Designing a nanobody against a DUF2958 domain-containing protein

A tryptophan on a beta strand marks this site on the target, a DUF2958 domain-containing protein. The site also includes several leucines, a tyrosine and three glutamates. Every structure and binding effect described here is predicted by computer, and none is measured at the bench.

Target sequence: MLLTPQQRLKLAENNRNCEADHPPVVKLFVPNTKAMWLLKDMLPDGDMCFGLCDLGLGEPELGYVSLKELEQLLIFNLWRVERDDSFQTDLPLSKWTAAARIAGSIIDPE

Starting nanobody: QVQLQESGGGLVQAGGSLRLSCAASGTDIRYYRMGWYRQAPGKEREFVATINRDGSTKYADSVKGRFTISRDNAKNTVYLQMNSLKPEDTAVYYCAVQRRALPGGDYWGQGTQVTVSS

Structure prediction before any mutation:
Amino acid sequence: MLLTPQQRLKLAENNRNCEADHPPVVKLFVPNTKAMWLLKDMLPDGDMCFGLCDLGLGEPELGYVSLKELEQLLIFNLWRVERDDSFQTDLPLSKWTAAARIAGSIIDPE
Amino acid sequence: QVQLQESGGGLVQAGGSLRLSCAASGTDIRYYRMGWYRQAPGKEREFVATINRDGSTKYADSVKGRFTISRDNAKNTVYLQMNSLKPEDTAVYYCAVQRRALPGGDYWGQGTQVTVSS
Repeated sequence: MLLTPQQRLKLAENNRNCEADHPPVVKLFVPNTKAMWLLKDMLPDGDMCFGLCDLGLGEPELGYVSLKELEQLLIFNLWRVERDDSFQTDLPLSKWTAAARIAGSIIDPE
Repeated sequence: QVQLQESGGGLVQAGGSLRLSCAASGTDIRYYRMGWYRQAPGKEREFVATINRDGSTKYADSVKGRFTISRDNAKNTVYLQMNSLKPEDTAVYYCAVQRRALPGGDYWGQGTQVTVSS
């Protein structure tokens, strides 16, 4: 399971007020790559999440991503998407996005 | 599996109009940028138009004012309305979905031929 039950609840809760600039709840990444996703909310289908997405190609972008597709992702037949259990932030997603656009990659804005 | 199927191509006189359709399956286009590209014989594939999730659009300079991209998310379909067609618009037209949140997330259709006669 990519997400803890608490993270799923928070992502769903954020979607009830999806216009608000919530902090991202969870950071997902692929080890040994620059791929990373900071997820803010989750649609009622329990699968489509919105967040800041960075494939390591210099164009971090807000968008939707399917949790089922992330769970199935396998890079070079070796690496899977993992959760960063140490990730915590009070900064809204917009601050993360602004810093990422300037840097060309997701960085801690502070 | 993601599939894109173009339709609506054909032979048309210069100055005429065509409407291309691209029906998607295996993905919900509502979440993604969609685009049209074209390739004339012996030439490289070139950008024609894109439409973002929010409905904002971009066009190649050569088609601005003549072509309109649109989307119908309920039908999972994207359209290209082509007016005032010129012989230079003759090409195979390809639909694309750009799923930039996933590695290898982009898909292309097989294309539909548009031929504009003088």

Numbering is sequential along each chain and follows no antibody scheme. The nanobody approaches with its three binding loops, CDR1, CDR2 and CDR3. Each round alters the reference, meaning the best design so far, and is judged against it.

Problem: What happens when CDR1 takes two substitutions, tyrosine 31 to methionine and tyrosine 32 to leucine?

Solution: Predicted binding is much weaker. In the reference, binder Tyr31 rests against target Leu43, Met48 and Tyr64, while Tyr32 grazes the latter two. With both rings gone, the nanobody cannot be placed reliably, and this round alone cannot divide the blame.

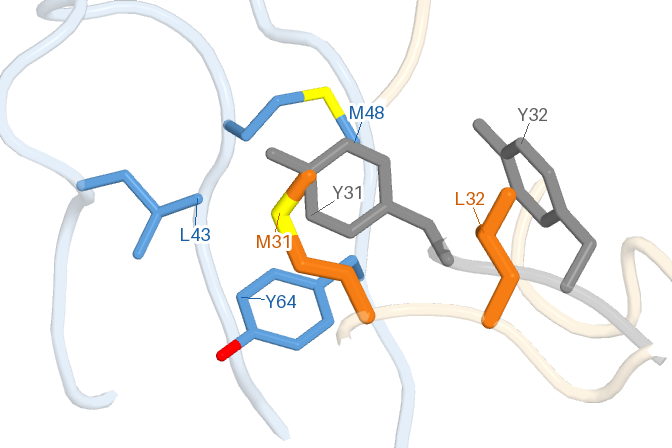
Tyrosine 31 to methionine and tyrosine 32 to leucine, with old side chains gray, new ones orange, and target Leu43, Met48 and Tyr64 blue. In every panel, a dashed line is a polar contact in that particular model; only those that persist from model to model count as bonds in the text.

Problem: How does tyrosine 31 to leucine fare alone?

Solution: The modelled interaction gets weaker, and its geometry becomes uncertain. Leucine is hydrophobic but lacks the broad ring, so in this reference it may cover target Leu43, Met48 and Tyr64 less well.

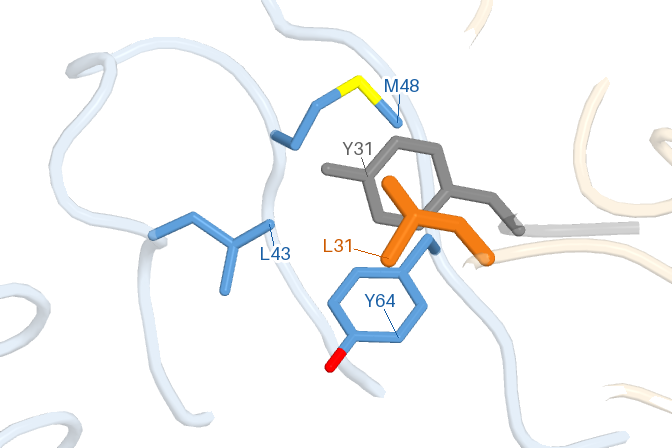
Tyrosine 31 to leucine, beside target Leu43, Met48 and Tyr64.

Problem: In CDR3, what follows from leucine 102 to threonine?

Solution: The substitution is predicted to be tolerated, but brings no gain and is not kept. The leucine lies against target Val65, Glu69 and Leu70, whereas threonine only brushes Leu55, Val65 and Glu69. Binder Pro103 gains contact with target Trp37, which may compensate.

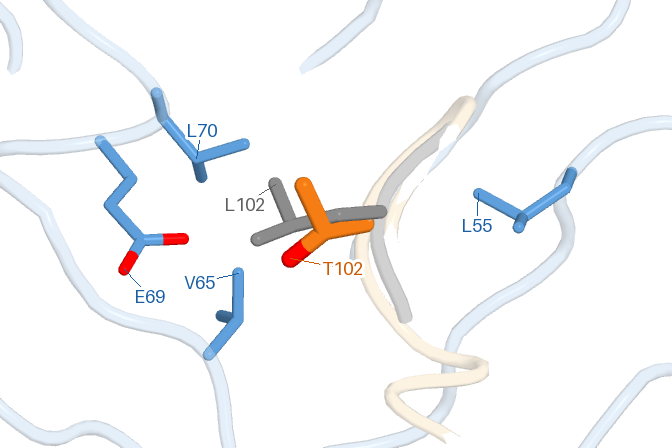
Leucine 102 to threonine, near target Leu55, Val65, Glu69 and Leu70.

Problem: What about its neighbour, proline 103 to alanine?

Solution: Predicted binding is weaker. The proline meets a hydrophobic patch of target Leu55, Leu73 and Ile75. Alanine offers less surface and frees the backbone. Either could matter, but there is no dependable model of this complex to consult.

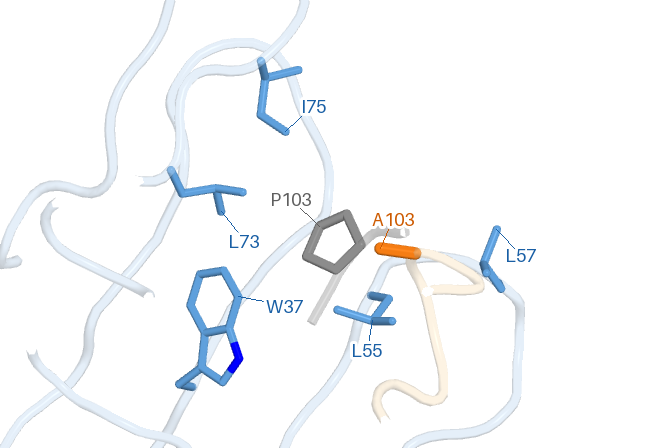
Proline 103 to alanine, overlaid on the reference pose near target Leu55, Leu73 and Ile75.

Problem: And proline 103 to isoleucine?

Solution: This is predicted to be damaging, with no clear binding arrangement. Isoleucine is chemically suited to target Leu55, Leu73 and Ile75, so hydrophobicity alone seems insufficient. Its branched shape may fit poorly.

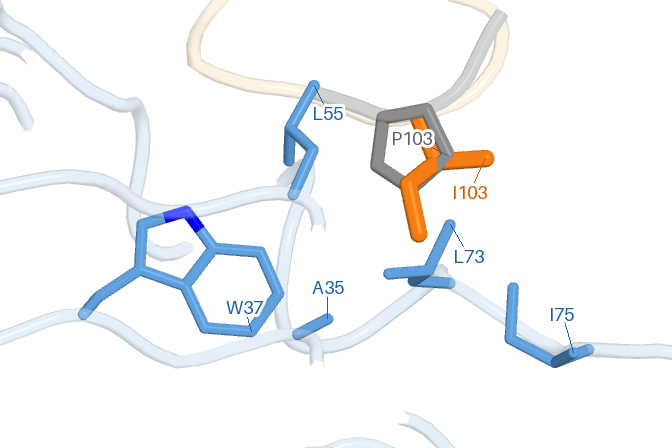
Proline 103 to isoleucine, among target Trp37, Leu55, Leu73 and Ile75.

Problem: What comes of pairing arginine 100 to lysine with leucine 102 to serine in CDR3?

Solution: The modelled interaction weakens, leaving the new contacts unresolved. Binder Arg100 forms a salt bridge with target Glu59. Lysine keeps the charge but changes the hydrogen-bonding geometry, while serine removes the nonpolar surface facing target Val65 and Leu70. Either could be responsible.

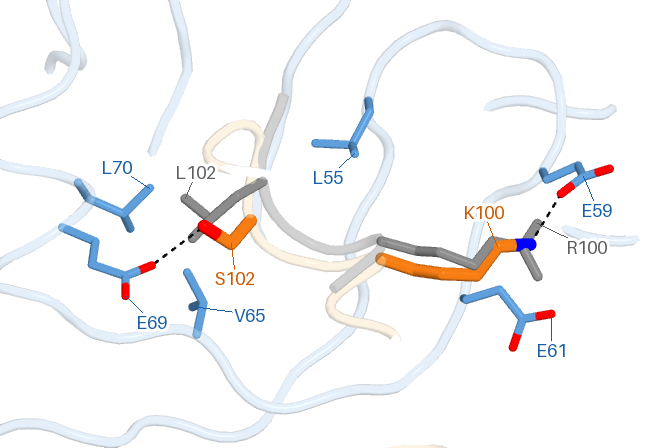
Arginine 100 to lysine and leucine 102 to serine, with target Glu59, Glu61, Val65 and Leu70.

Problem: What does arginine 100 to serine do by itself?

Solution: It makes predicted binding weaker. No trustworthy structure emerges, but a short, neutral serine cannot reproduce the salt bridge to target Glu59, which plausibly explains the loss.

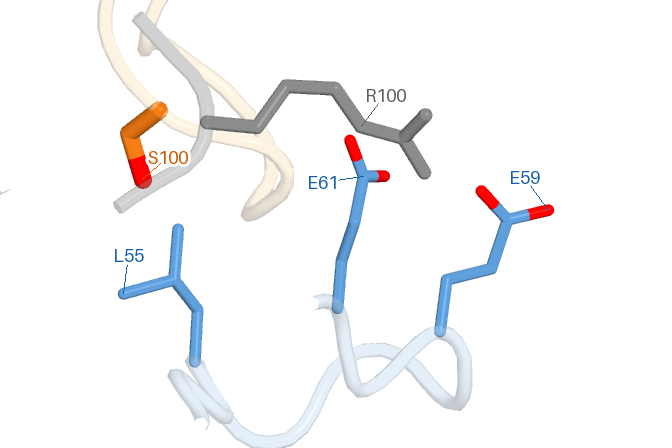
Arginine 100 to serine, overlaid on the reference pose near target Glu59 and Glu61.

Problem: How does the site respond to leucine 102 to aspartate?

Solution: The modelled interaction gets much weaker, without a settled orientation. Aspartate would bring a negative charge beside target Glu69 and the nonpolar Val65 and Leu70. Since neutral threonine is tolerated, charge is a likelier culprit than lost bulk.

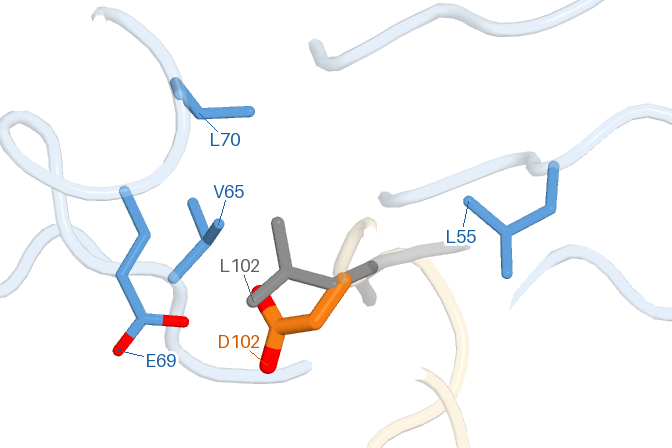
Leucine 102 to aspartate, overlaid on the reference pose near target Val65, Glu69 and Leu70.

Problem: What if tyrosine 32 to leucine accompanies proline 103 to threonine?

Solution: The pair is predicted to be damaging, and the complex is poorly defined. It removes both a CDR1 ring and the proline that meets target Leu55, Leu73 and Ile75, so the cause is ambiguous.

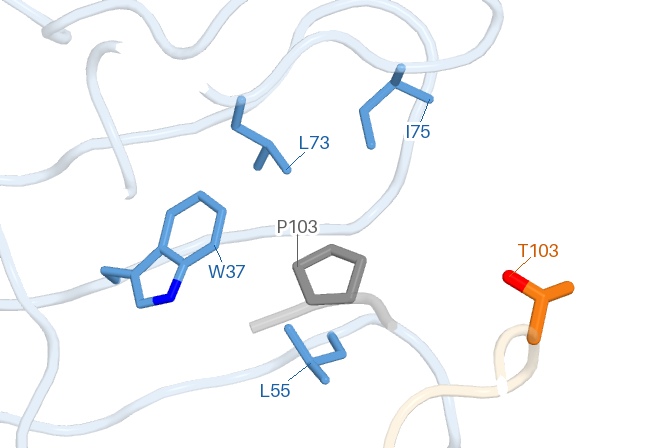
Proline 103 to threonine, overlaid on the reference pose near target Trp37, Leu55, Leu73 and Ile75.

Problem: What is the effect of tyrosine 32 to leucine alone?

Solution: Predicted binding is far weaker, and no reliable placement is found. Binder Tyr32 only skims target Met48 and Tyr64, so its contacts do not explain the loss. The ring may support the nanobody's own loops.

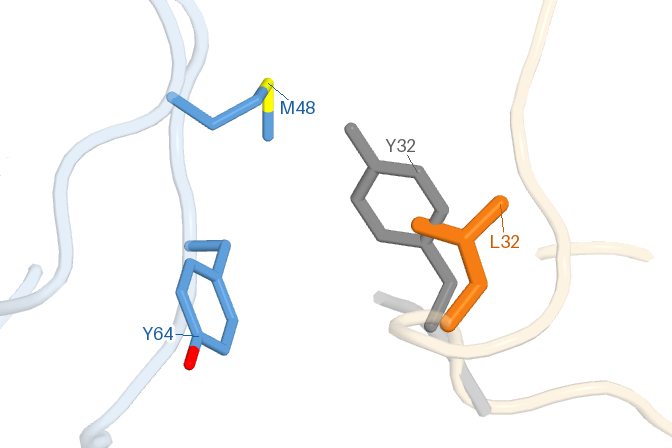
Tyrosine 32 to leucine, overlaid on the reference pose beside target Met48 and Tyr64.

Problem: How do arginine 53 to isoleucine in CDR2 and alanine 101 to glycine in CDR3 fare together?

Solution: The modelled interaction gets stronger, and this design becomes the reference. Binder Ile53 leans on target Tyr64 as the arginine does, but without a charge. Gly101 keeps the backbone hydrogen bond to target Trp37 while giving up alanine's contacts with target Cys53 and Val65. Elsewhere, binder Arg100 gains contact with target Glu61, and binder Pro103 leaves target Ile75. A better nonpolar match or a more adaptable loop could help, but neither substitution is tested alone.

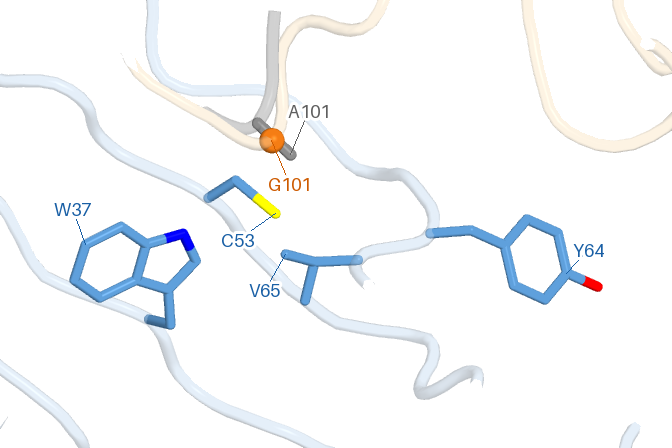
Alanine 101 to glycine, with target Trp37, Cys53, Tyr64 and Val65.

Problem: On this reference, what does proline 103 to leucine do?

Solution: It is predicted to be severely damaging. Proline still touches target Leu55 and Leu73, while the leucine variant finds no convincing fit. As with isoleucine, extra aliphatic bulk apparently cannot stand in for the ring.

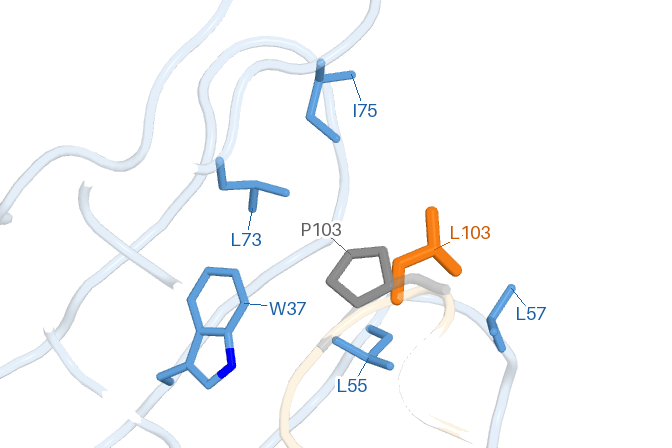
Proline 103 to leucine, among target Trp37, Leu55, Leu57 and Leu73.

Problem: What happens when tyrosine 31 to leucine is tried in this background?

Solution: Predicted binding is essentially unchanged, and the reference keeps tyrosine. Leucine reaches the same target residues, Leu43, Met48 and Tyr64. The same substitution hurts the starting design, so the need for this ring seems to depend on the other loops.

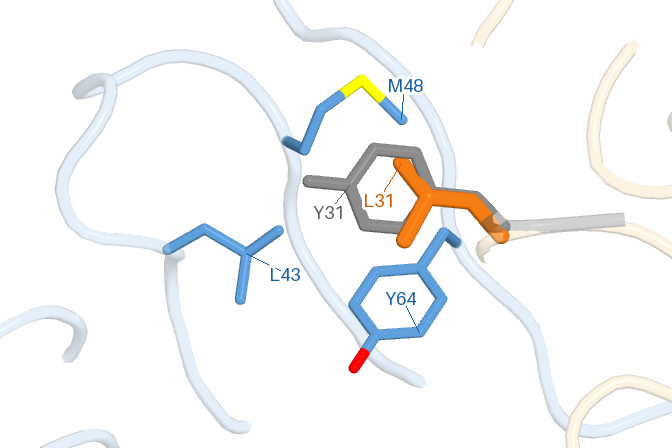
Tyrosine 31 to leucine, against target Leu43, Met48 and Tyr64.

Problem: In CDR3, what follows from arginine 99 to methionine?

Solution: The modelled interaction becomes far weaker. Binder Arg99 forms a salt bridge with target Glu69, which methionine cannot do, and the variant's contacts are uncertain. A long nonpolar side chain may be ill suited beside that carboxylate.

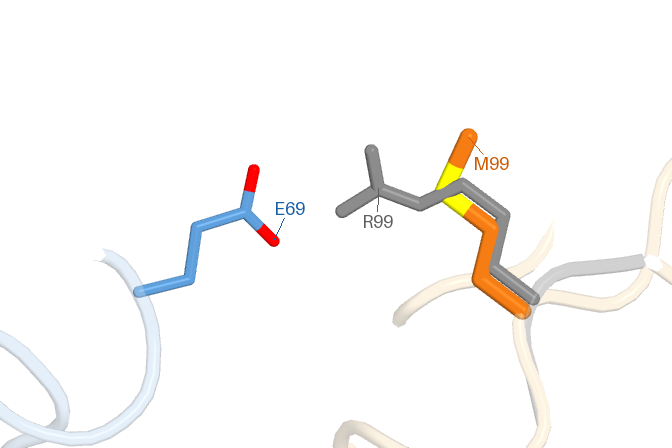
Arginine 99 to methionine, near target Glu69.

Problem: And arginine 99 to asparagine?

Solution: Predicted binding is stronger, and asparagine is carried forward. It only lightly touches target Tyr64 and Glu69, so the old salt bridge is dispensable, and its loss cannot by itself explain the methionine result. Binder Arg100 gains a salt bridge to target Glu61, while binder Leu102 loses contact with target Val65 and Leu70. A small polar residue may let the loop settle differently.

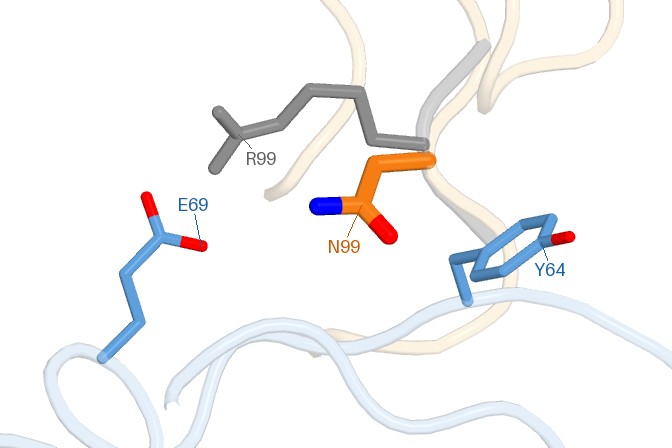
Arginine 99 to asparagine, near target Tyr64 and Glu69.

Problem: What results from tyrosine 31 to arginine together with glycine 101 to aspartate?

Solution: The combination is predicted to be highly damaging, and yields no credible complex. Arginine would put a charge against target Leu43, Met48 and Tyr64, and aspartate would add another where the binder's backbone bonds to target Trp37. Burying either could be costly.

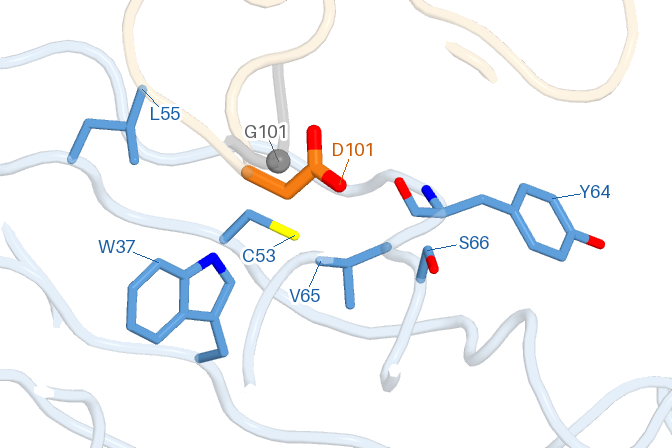
Glycine 101 to aspartate, with target Trp37, Cys53, Leu55 and Val65.

Problem: How about asparagine 52 to arginine in CDR2, with arginine 100 to tyrosine?

Solution: The modelled interaction gets weaker. Binder Asn52 hardly reaches target Glu61, whereas Arg52 forms a salt bridge with it but also approaches the positive target Arg101. Binder Tyr100 still touches target Glu61, without arginine's bridges to Glu59 and Glu61, and binder Arg33 loses its bridge to Glu61 too. The new charge pairing apparently fails to repay these costs.

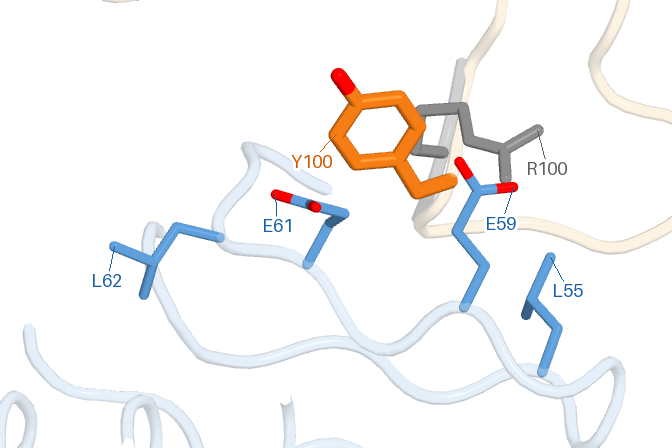
Arginine 100 to tyrosine, near target Leu55, Glu59, Glu61 and Leu62.

Problem: What does proline 103 to tryptophan do?

Solution: Predicted binding is much stronger, and the variant becomes the reference. Where proline meets target Leu55 and Leu73, tryptophan lies against Ala35, Trp37 and Leu55 and hydrogen-bonds to the Leu55 backbone. Its indole combines a broad, flat face with a hydrogen-bond donor, which may explain why it succeeds where alanine, threonine, isoleucine and leucine do not.

The interface also shifts. Binder Asn52 and Ile53 gain contact with target Glu61 and Gly63, respectively. In exchange, target Glu61 loses its bridges to binder Arg33 and Arg100 and lies near the similarly charged binder Asp54, while binder Tyr31 leaves target Met48.

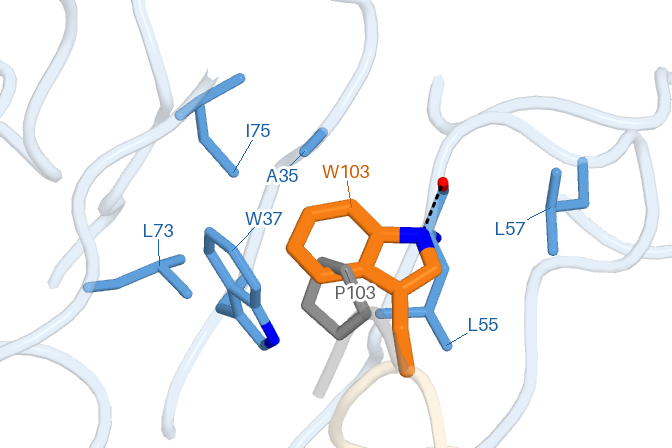
Proline 103 to tryptophan, among target Ala35, Trp37, Leu55 and Leu73.

Problem: What follows from tryptophan 103 to methionine?

Solution: The modelled interaction gets much weaker and loses its defined geometry, so tryptophan stays. Methionine's flexible side chain cannot donate the hydrogen bond to target Leu55, and probably covers target Ala35 and Trp37 less well.

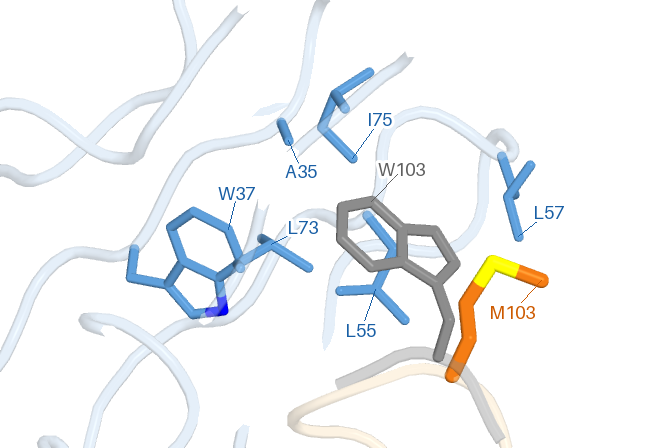
Tryptophan 103 to methionine, among target Ala35, Trp37, Leu55 and Leu73.

The best design carries arginine 53 to isoleucine, arginine 99 to asparagine, alanine 101 to glycine and proline 103 to tryptophan. Its predicted binding is far stronger than that of the starting nanobody, and its interface is modelled with confidence.

Final sequence: QVQLQESGGGLVQAGGSLRLSCAASGTDIRYYRMGWYRQAPGKEREFVATINIDGSTKYADSVKGRFTISRDNAKNTVYLQMNSLKPEDTAVYYCAVQNRGLWGGDYWGQGTQVTVSS

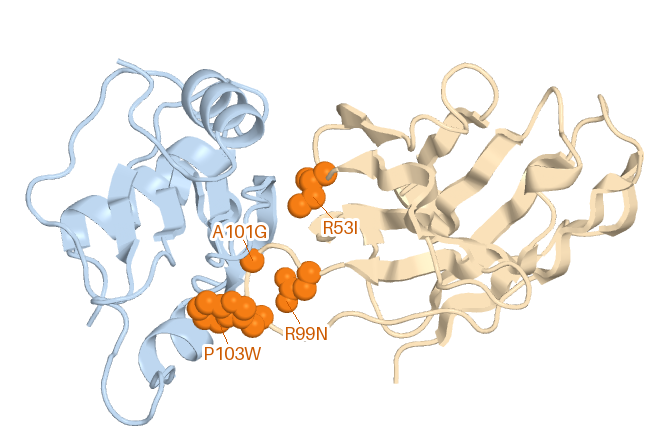
The final complex, with the target pale blue, the binder pale orange and the substituted side chains as orange spheres.

The predictions favor a CDR3 built around target Trp37, with binder Gly101 bonding to it through the backbone and Trp103 lying against it and target Ala35 and Leu55. They favor arginine at binder position 100, which joins Arg33 in pairing with target Glu59, and a small polar asparagine at 99. Position 102, beside target Val65 and Glu69, accepts leucine or threonine.

In CDR2, the favored design sets Ile53 against target Phe50, Gly63 and Tyr64, while Asn52 hydrogen-bonds to target Glu61, and Asp54 and Ser56 engage target Arg101. In CDR1, tyrosine is the safer choice at 31 and worth keeping at 32 despite its scant contact. The predictions disfavor aspartate at 102, methionine at 99, serine at 100, small or aliphatic replacements at 103, and charges introduced together at 31 and 101.